# Mutating a helical minibinder against YbeY

A methionine at the very start of the target chain sits beside a patch of helical surface, where nonpolar side chains mix with polar and charged ones. The target is the endoribonuclease YbeY from Pseudomonadota, and the binder is a 70-residue, three-helix miniprotein.

Target sequence: MHDIEVQFATTSKVALPKQKDFTVWANIAITVTHKSVKEITIRIVDSDEMQKLNKTYRNKDSSTNVLAFPCDEANSNYLGDIVICAATVEKEATEQNKSLMAHFAHLTIHGCLHLLGYEHQNDAQAQKMETLEIELLKTLNYTNPYNQT

Starting binder: MSEFEMIALVAIAYIAVKAVQGEKFSKEEAEELLAMIEDLKKEVKGNKQLQRKLEEAEAKLKEMREEGDQ

Predicted starting complex, target first:
Amino acid sequence: MHDIEVQFATTSKVALPKQKDFTVWANIAITVTHKSVKEITIRIVDSDEMQKLNKTYRNKDSSTNVLAFPCDEANSNYLGDIVICAATVEKEATEQNKSLMAHFAHLTIHGCLHLLGYEHQNDAQAQKMETLEIELLKTLNYTNPYNQT
Amino acid sequence: MSEFEMIALVAIAYIAVKAVQGEKFSKEEAEELLAMIEDLKKEVKGNKQLQRKLEEAEAKLKEMREEGDQ
Repeated sequence: MHDIEVQFATTSKVALPKQKDFTVWANIAITVTHKSVKEITIRIVDSDEMQKLNKTYRNKDSSTNVLAFPCDEANSNYLGDIVICAATVEKEATEQNKSLMAHFAHLTIHGCLHLLGYEHQNDAQAQKMETLEIELLKTLNYTNPYNQT
Repeated sequence: MSEFEMIALVAIAYIAVKAVQGEKFSKEEAEELLAMIEDLKKEVKGNKQLQRKLEEAEAKLKEMREEGDQ
């Protein structure tokens, strides 16, 4: 199994997923594309930290739900970092009428696929990435996140 | 969730993804995965839902493997 570090750096009072939940989600996403042991960090943050990161690394003045930071080091087993904004995920789950757990699972898998080099810049890339996400979530008994609310 | 339950979910997901991508398994890979599934069924026997998912993945794997002479 892969080495998944989870950092709870949030003041959110909702019942967030536990370390083991993120570990399952990340292992599923990484193992279907890579069999060698990999390492990642998943950091759960508040809107203030996400806004800073989005400004610094994406030149946007807003918060977002997830950011992925691939590791640049050659020959490293470290894939990179995933940063998830708890407040944004909570808001989106409510707006989309999905459980908080389901939305966290999707965004965690989505972030892992980005660290693994998946893109969605065109229709073919988006279809490949979304198909993978749908099947991984189905294994976890979650519905297709790309169905309309 | 036990370590074996996590490994079982990973194996089920792997097979499901390969099926959707239209890929097939070599004889060697299929035999390795089938053996792993048999061991996982024993390790998670108290989890009926996971047992059913492992059985479904096993059946799908048998459909996907290359036949005989390949």

Nothing here has been assayed: every structure and every effect on binding is a model's prediction.

Initially, the binder's first helix supplies the packing, while its E29 pairs with target K35 and its K53 hydrogen-bonds to target N141. Each round mutates the current lead, the best design so far.

## Round 1: I12V

Binder I12, in helix 1, rests against target T139. The modeled complex suggests that I12V leaves binding essentially unchanged, so the starting design stays. Valine keeps the contact, and binder K53 gains a hydrogen bond to the T139 backbone. The lost methyl group seems dispensable.

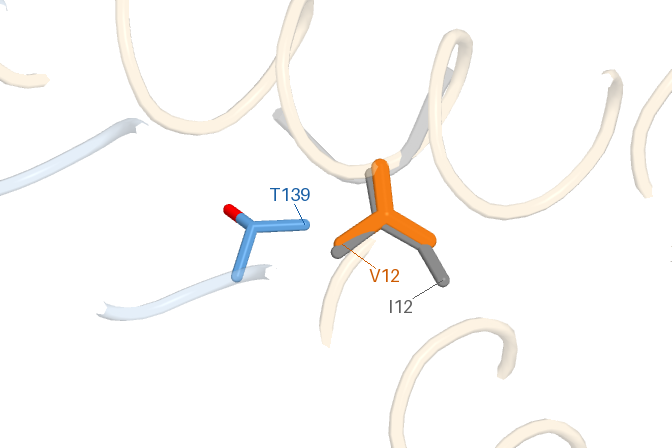
I12V beside target T139, with the old side chain gray, the new one orange and target residues blue. These views use one predicted model apiece and draw its polar contacts as dashes; only those that persist from model to model count as bonds in the text.

## Round 2: L9F

Binder L9, in helix 1, grazes target V24, I28, T139 and L140. Predicted binding is diminished by L9F, which is dropped. No reliable pose emerges; perhaps the rigid ring is too bulky for the space between these residues.

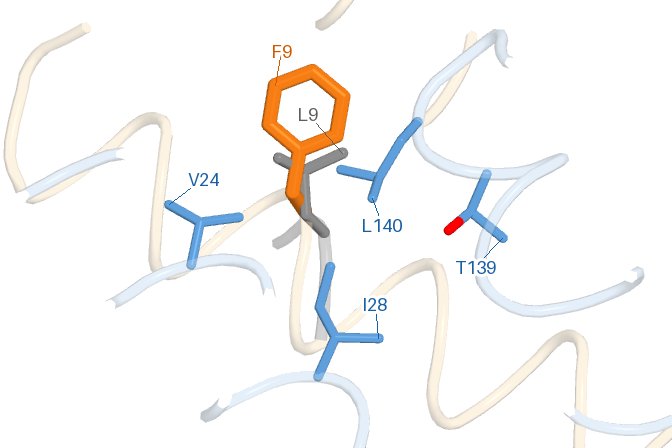
L9F with target V24, I28, T139 and L140.

## Round 3: M1W

The binder's own M1 lies in a loop, brushing target K20 and V24. After M1W, the binder is expected to hold on about as tightly as before, and the lead stands. Tryptophan packs against both and makes a backbone hydrogen bond to K20, but contacts at a presumably mobile terminus may be worth little.

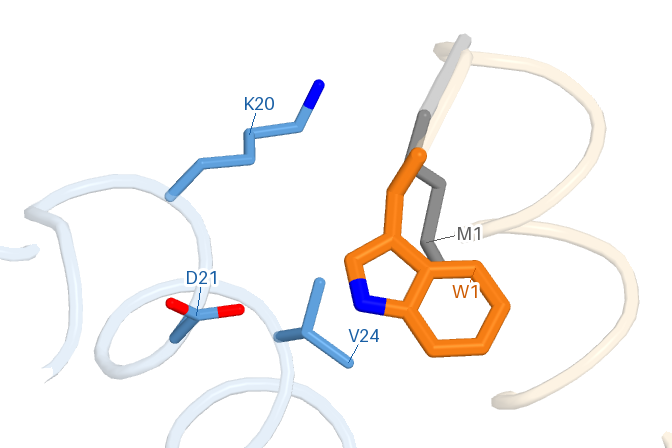
Binder M1W with target K20, D21 and V24.

## Round 4: V10M

Binder V10, in helix 1, packs against target N27, I28 and T31. The model suggests that V10M tightens binding greatly, making this the current lead. Methionine keeps those partners and reaches target M1, which binder E3 now also touches. A longer, flexible side chain probably covers this surface more fully, and it suits a helix better than branched valine.

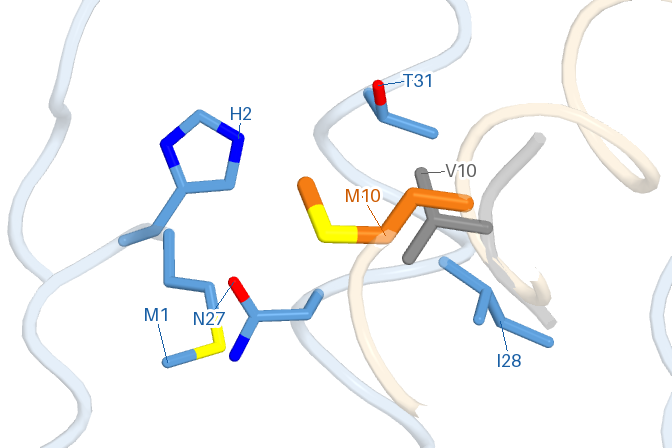
V10M with target M1, H2, N27, I28 and T31.

## Round 5: L9I, V17A, V20I and E29V

In helix 1, L9 skims target V24, I28 and T139, V17 meets V32, L132 and L136, and V20 meets T131 and E135. In helix 2, E29 forms its salt bridge with target K35. Together, the four mutations sharply diminish predicted binding and are discarded. The model finds no dependable pose. Valine cannot keep the salt bridge, but no single mutation can be blamed.

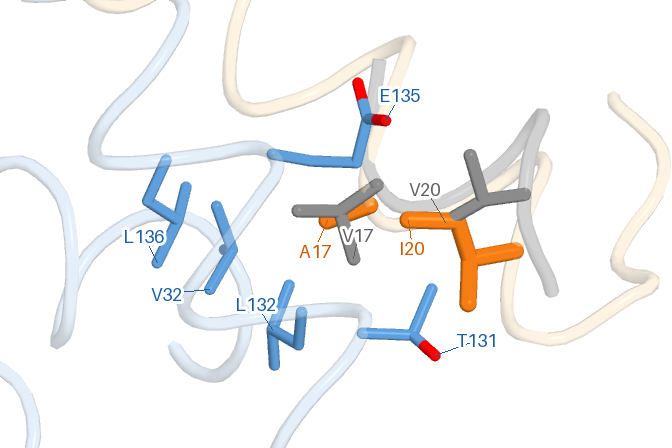
V17A and V20I with target V32, T131, L132, E135 and L136.

## Round 6: Q21L

Binder Q21, in helix 1, lightly contacts target Y118 and L132. After Q21L, the modeled grip is about the same, so the lead is retained. Leucine packs against target K128 and L132, apparently without a net benefit.

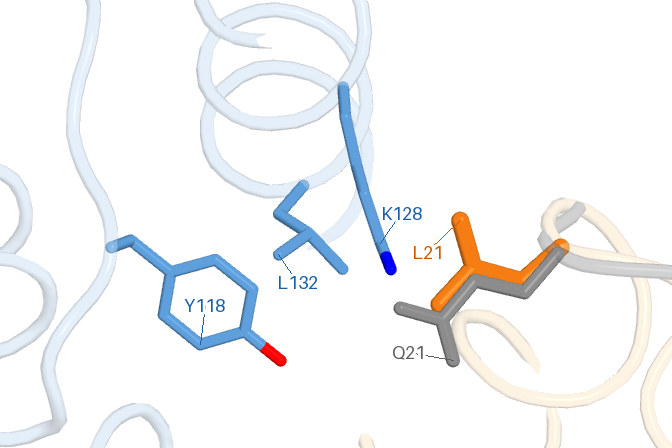
Q21L with target Y118, K128 and L132.

## Round 7: M6D and Q49L

Binder M6, in helix 1, lies against target M1, T23, V24 and N27, while Q49, in helix 3, hydrogen-bonds to N141. Modeling suggests that the pair loosens binding severely, and neither is kept. No convincing pose remains. Aspartate brings charge to a partly nonpolar patch and leucine's side chain cannot hydrogen-bond, so either could be responsible.

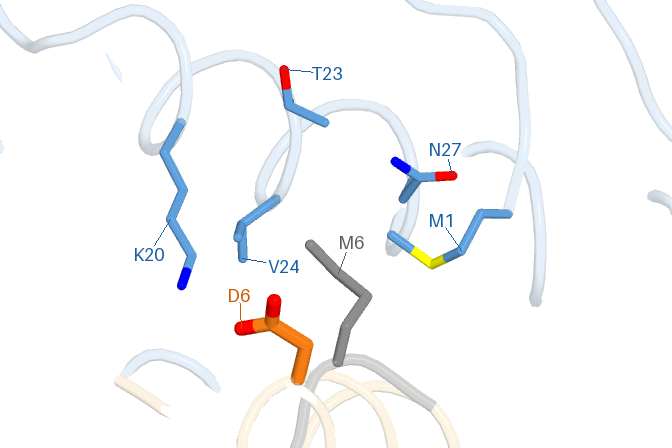
M6D with target M1, K20, T23, V24 and N27.

## Round 8: V17A

Binder V17 touches target V32, L132 and L136. Tested alone, V17A enhances predicted binding and joins the current lead. Alanine retains only the V32 contact. A smaller side chain may let the helix settle more comfortably, and alanine also favors helical structure. The loss in round 5 therefore probably involved the other mutations.

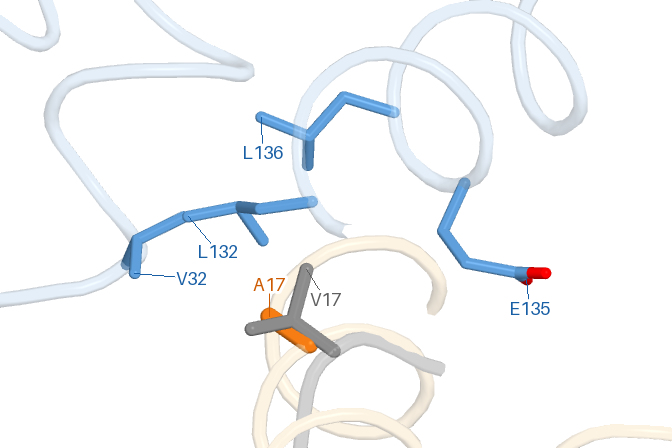
V17A with target V32, L132, E135 and L136.

## Round 9: V44T

Binder V44, in helix 2, has no lasting contact with the target. After V44T, the binder is predicted to hold on about equally well, and valine stays. The similarly shaped threonine also remains clear of the interface.

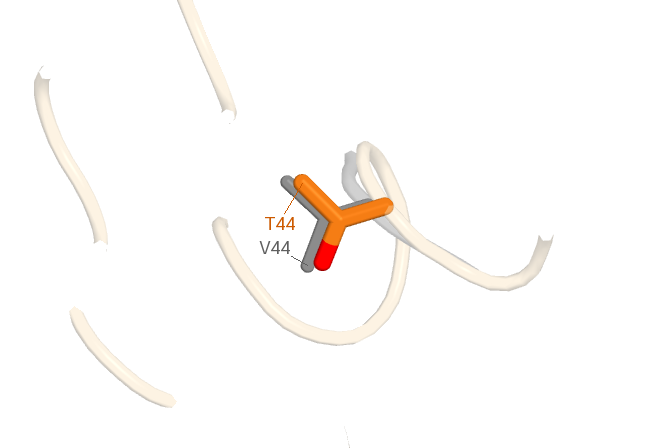
V44T, with no target residue near enough to draw.

## Round 10: M6L and Q49D

Binder M6 contacts target M1, T23, V24 and N27, and Q49 now only grazes N141. The modeled complex suggests that these mutations tighten binding, and both enter the current lead. Leucine keeps all those partners except T23, while aspartate hydrogen-bonds to N141. Unlike round 7, this pair preserves nonpolar packing at 6 and polarity at 49, though their contributions cannot be separated.

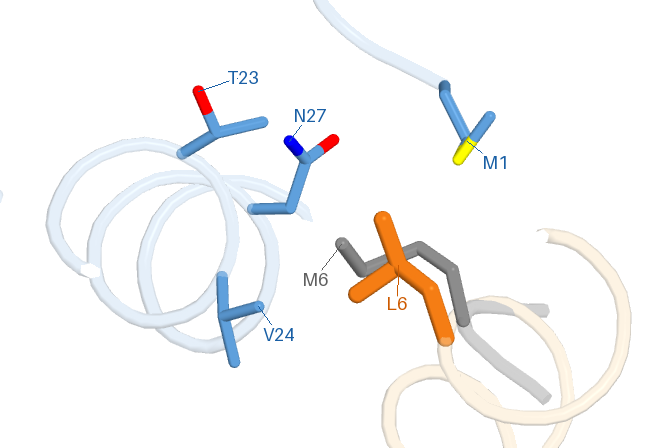
M6L with target M1, T23, V24 and N27.

## Round 11: L33M

Binder L33, in helix 2, makes no persistent target contact. Computed binding is essentially unaffected by L33M, which is left out. Methionine makes none either, and this conservative exchange seems to be tolerated within the binder.

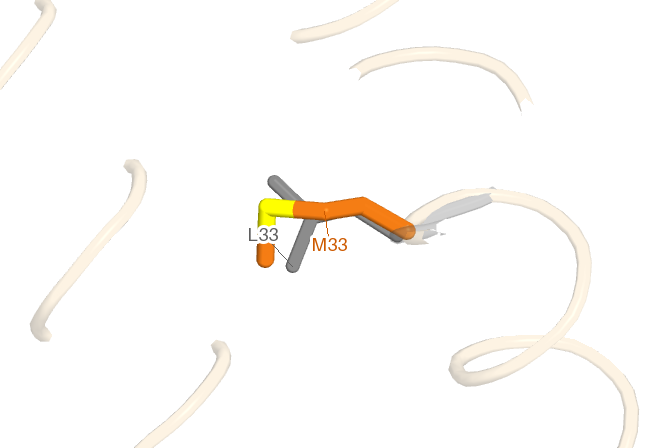
L33M, with no target residue within drawing range.

## Round 12: E29D and D49N

Binder E29 pairs with target K35, and D49 hydrogen-bonds to N141. After both mutations, the binder is expected to hold on more loosely, so the lead is unchanged. D29 loses steady contact, probably because it is too short, and neutral N49 hardly reaches N141. Either loss could matter.

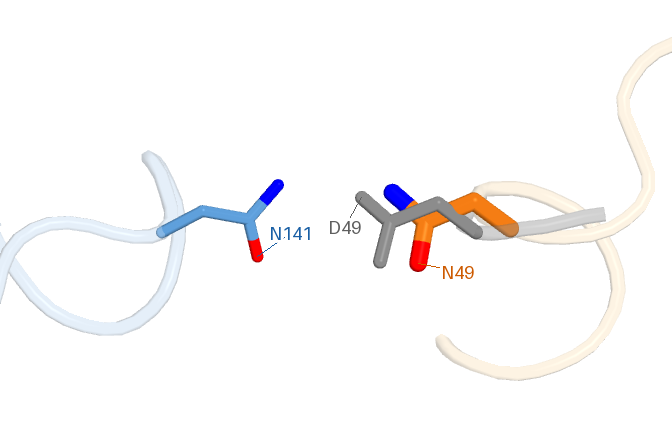
D49N beside target N141.

## Round 13: L6I and A16F

Binder L6 packs against target M1, V24 and N27, while A16, also in helix 1, brushes E135. The model suggests no real change in binding from the pair, and neither is adopted. Isoleucine loses N27, phenylalanine packs against E135, and several other contacts shift. The gains and losses may offset each other.

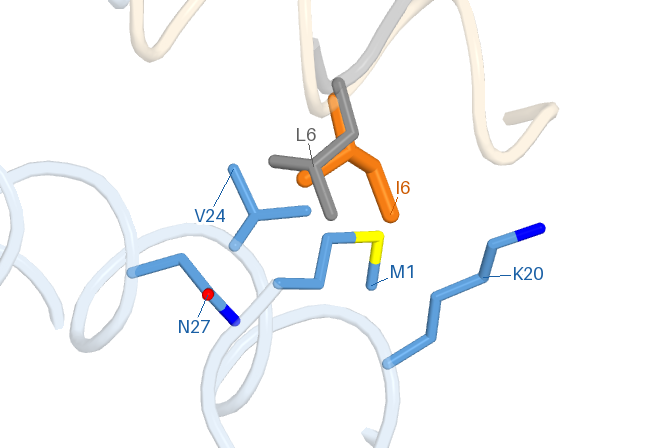
L6I with target M1, K20, V24 and N27.

## Round 14: A17F

Binder A17 touches only target V32. Predicted binding is greatly diminished by A17F, so alanine stays. The ring contacts V32 and L132, but binder Q21 loses a hydrogen bond it has been making to target Y118. Alanine outperforms both valine and phenylalanine, suggesting that bulk here pushes the helix from its preferred position.

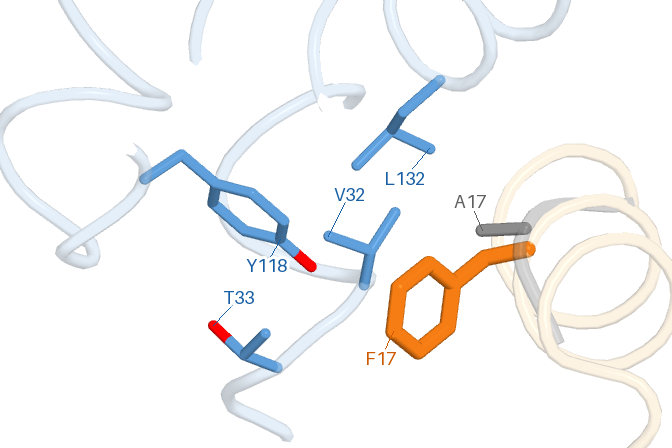
A17F with target V32, T33, Y118 and L132.

## Round 15: F4Y, A16G, Q21L and M64L

Binder F4 in helix 1 and M64 in helix 3 lack steady target contacts, A16 grazes target E135, and Q21 hydrogen-bonds to Y118. After these four mutations, the binder is predicted to hold on more tightly and becomes the current lead. L21 trades the hydrogen bond for packing against target K128, and binder Y14 gains contact with T31. G16 still skims E135, while Y4 and L64 stay off the interface. These contacts do not clearly explain the gain, and Q21L alone made little difference on an earlier lead.

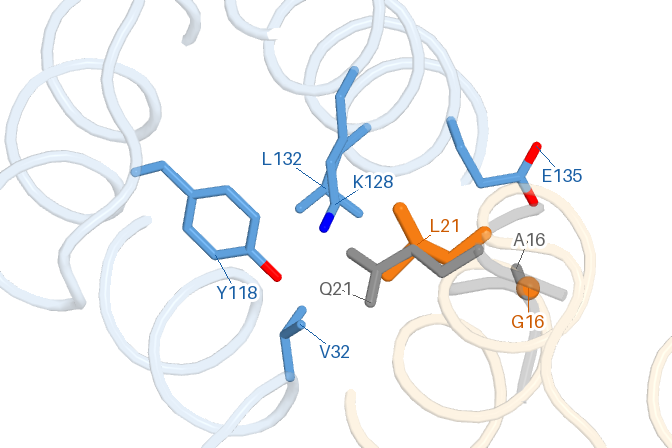
Q21L and A16G with target V32, Y118, K128, L132 and E135.

## Round 16: E3K and V20K

In helix 1, binder E3 packs against target M1, and V20 against T131 and E135. The modeled complex suggests that the two lysines loosen binding, and both are rejected. K3 still touches M1, while the lysine at 20 loses T131 and packs against E135 without forming a salt bridge. Lost packing may contribute, but neither mutation is isolated.

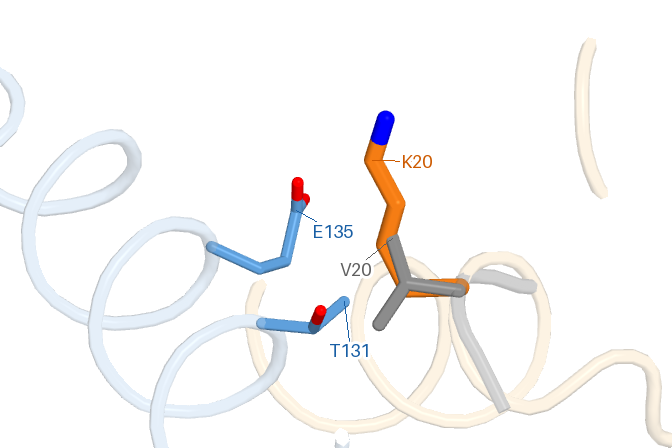
Binder V20K with target T131 and E135.

## The final design

The best design comes from round 15 and is predicted to bind far better than the start, with a confidently modeled interface. It carries F4Y, M6L, V10M, A16G, V17A, Q21L, Q49D and M64L.

Final binder: MSEYELIALMAIAYIGAKAVLGEKFSKEEAEELLAMIEDLKKEVKGNKDLQRKLEEAEAKLKELREEGDQ

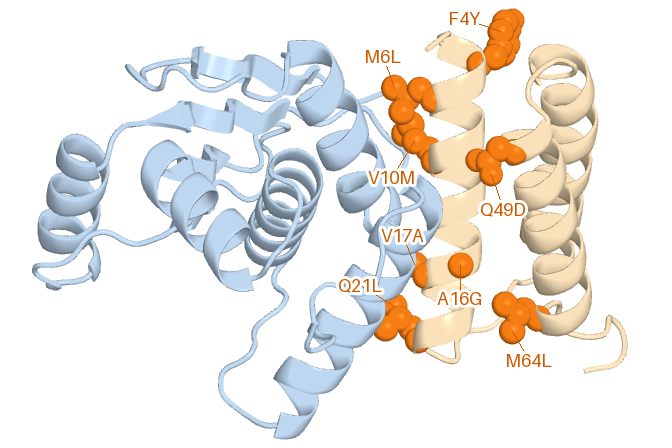
The final complex, with the target pale blue, the binder pale orange and side chains that differ from the start as orange spheres.

## What this target wants from a binder

The predictions favor a largely nonpolar face on helix 1, sized position by position. The clearest preferences are a long, flexible methionine at 10, reaching target M1, N27 and T31, and a small alanine at 17, against V32. Position 6 suits a nonpolar side chain near target M1 and V24. Binder I12, A13, Y14, V20 and L21 complete the face, meeting target T139, I28, V32, T131 and K128, respectively.

Around that face, the modeled interface relies on polar side chains of suitable reach: binder E29 to target K35, D49 to N141, K53 to N141 and the T139 backbone, and K60 to E135. Evidence for E29 and D49 comes only from combined mutations, and K53 and K60 are never varied.

The predictions argue against phenylalanine at 9 or 17 and, less specifically, against combinations that put charge at 6 or 20 or give up the polar contacts at 29 and 49. Extra contacts alone do not ensure tighter predicted binding; the side chain also has to fit.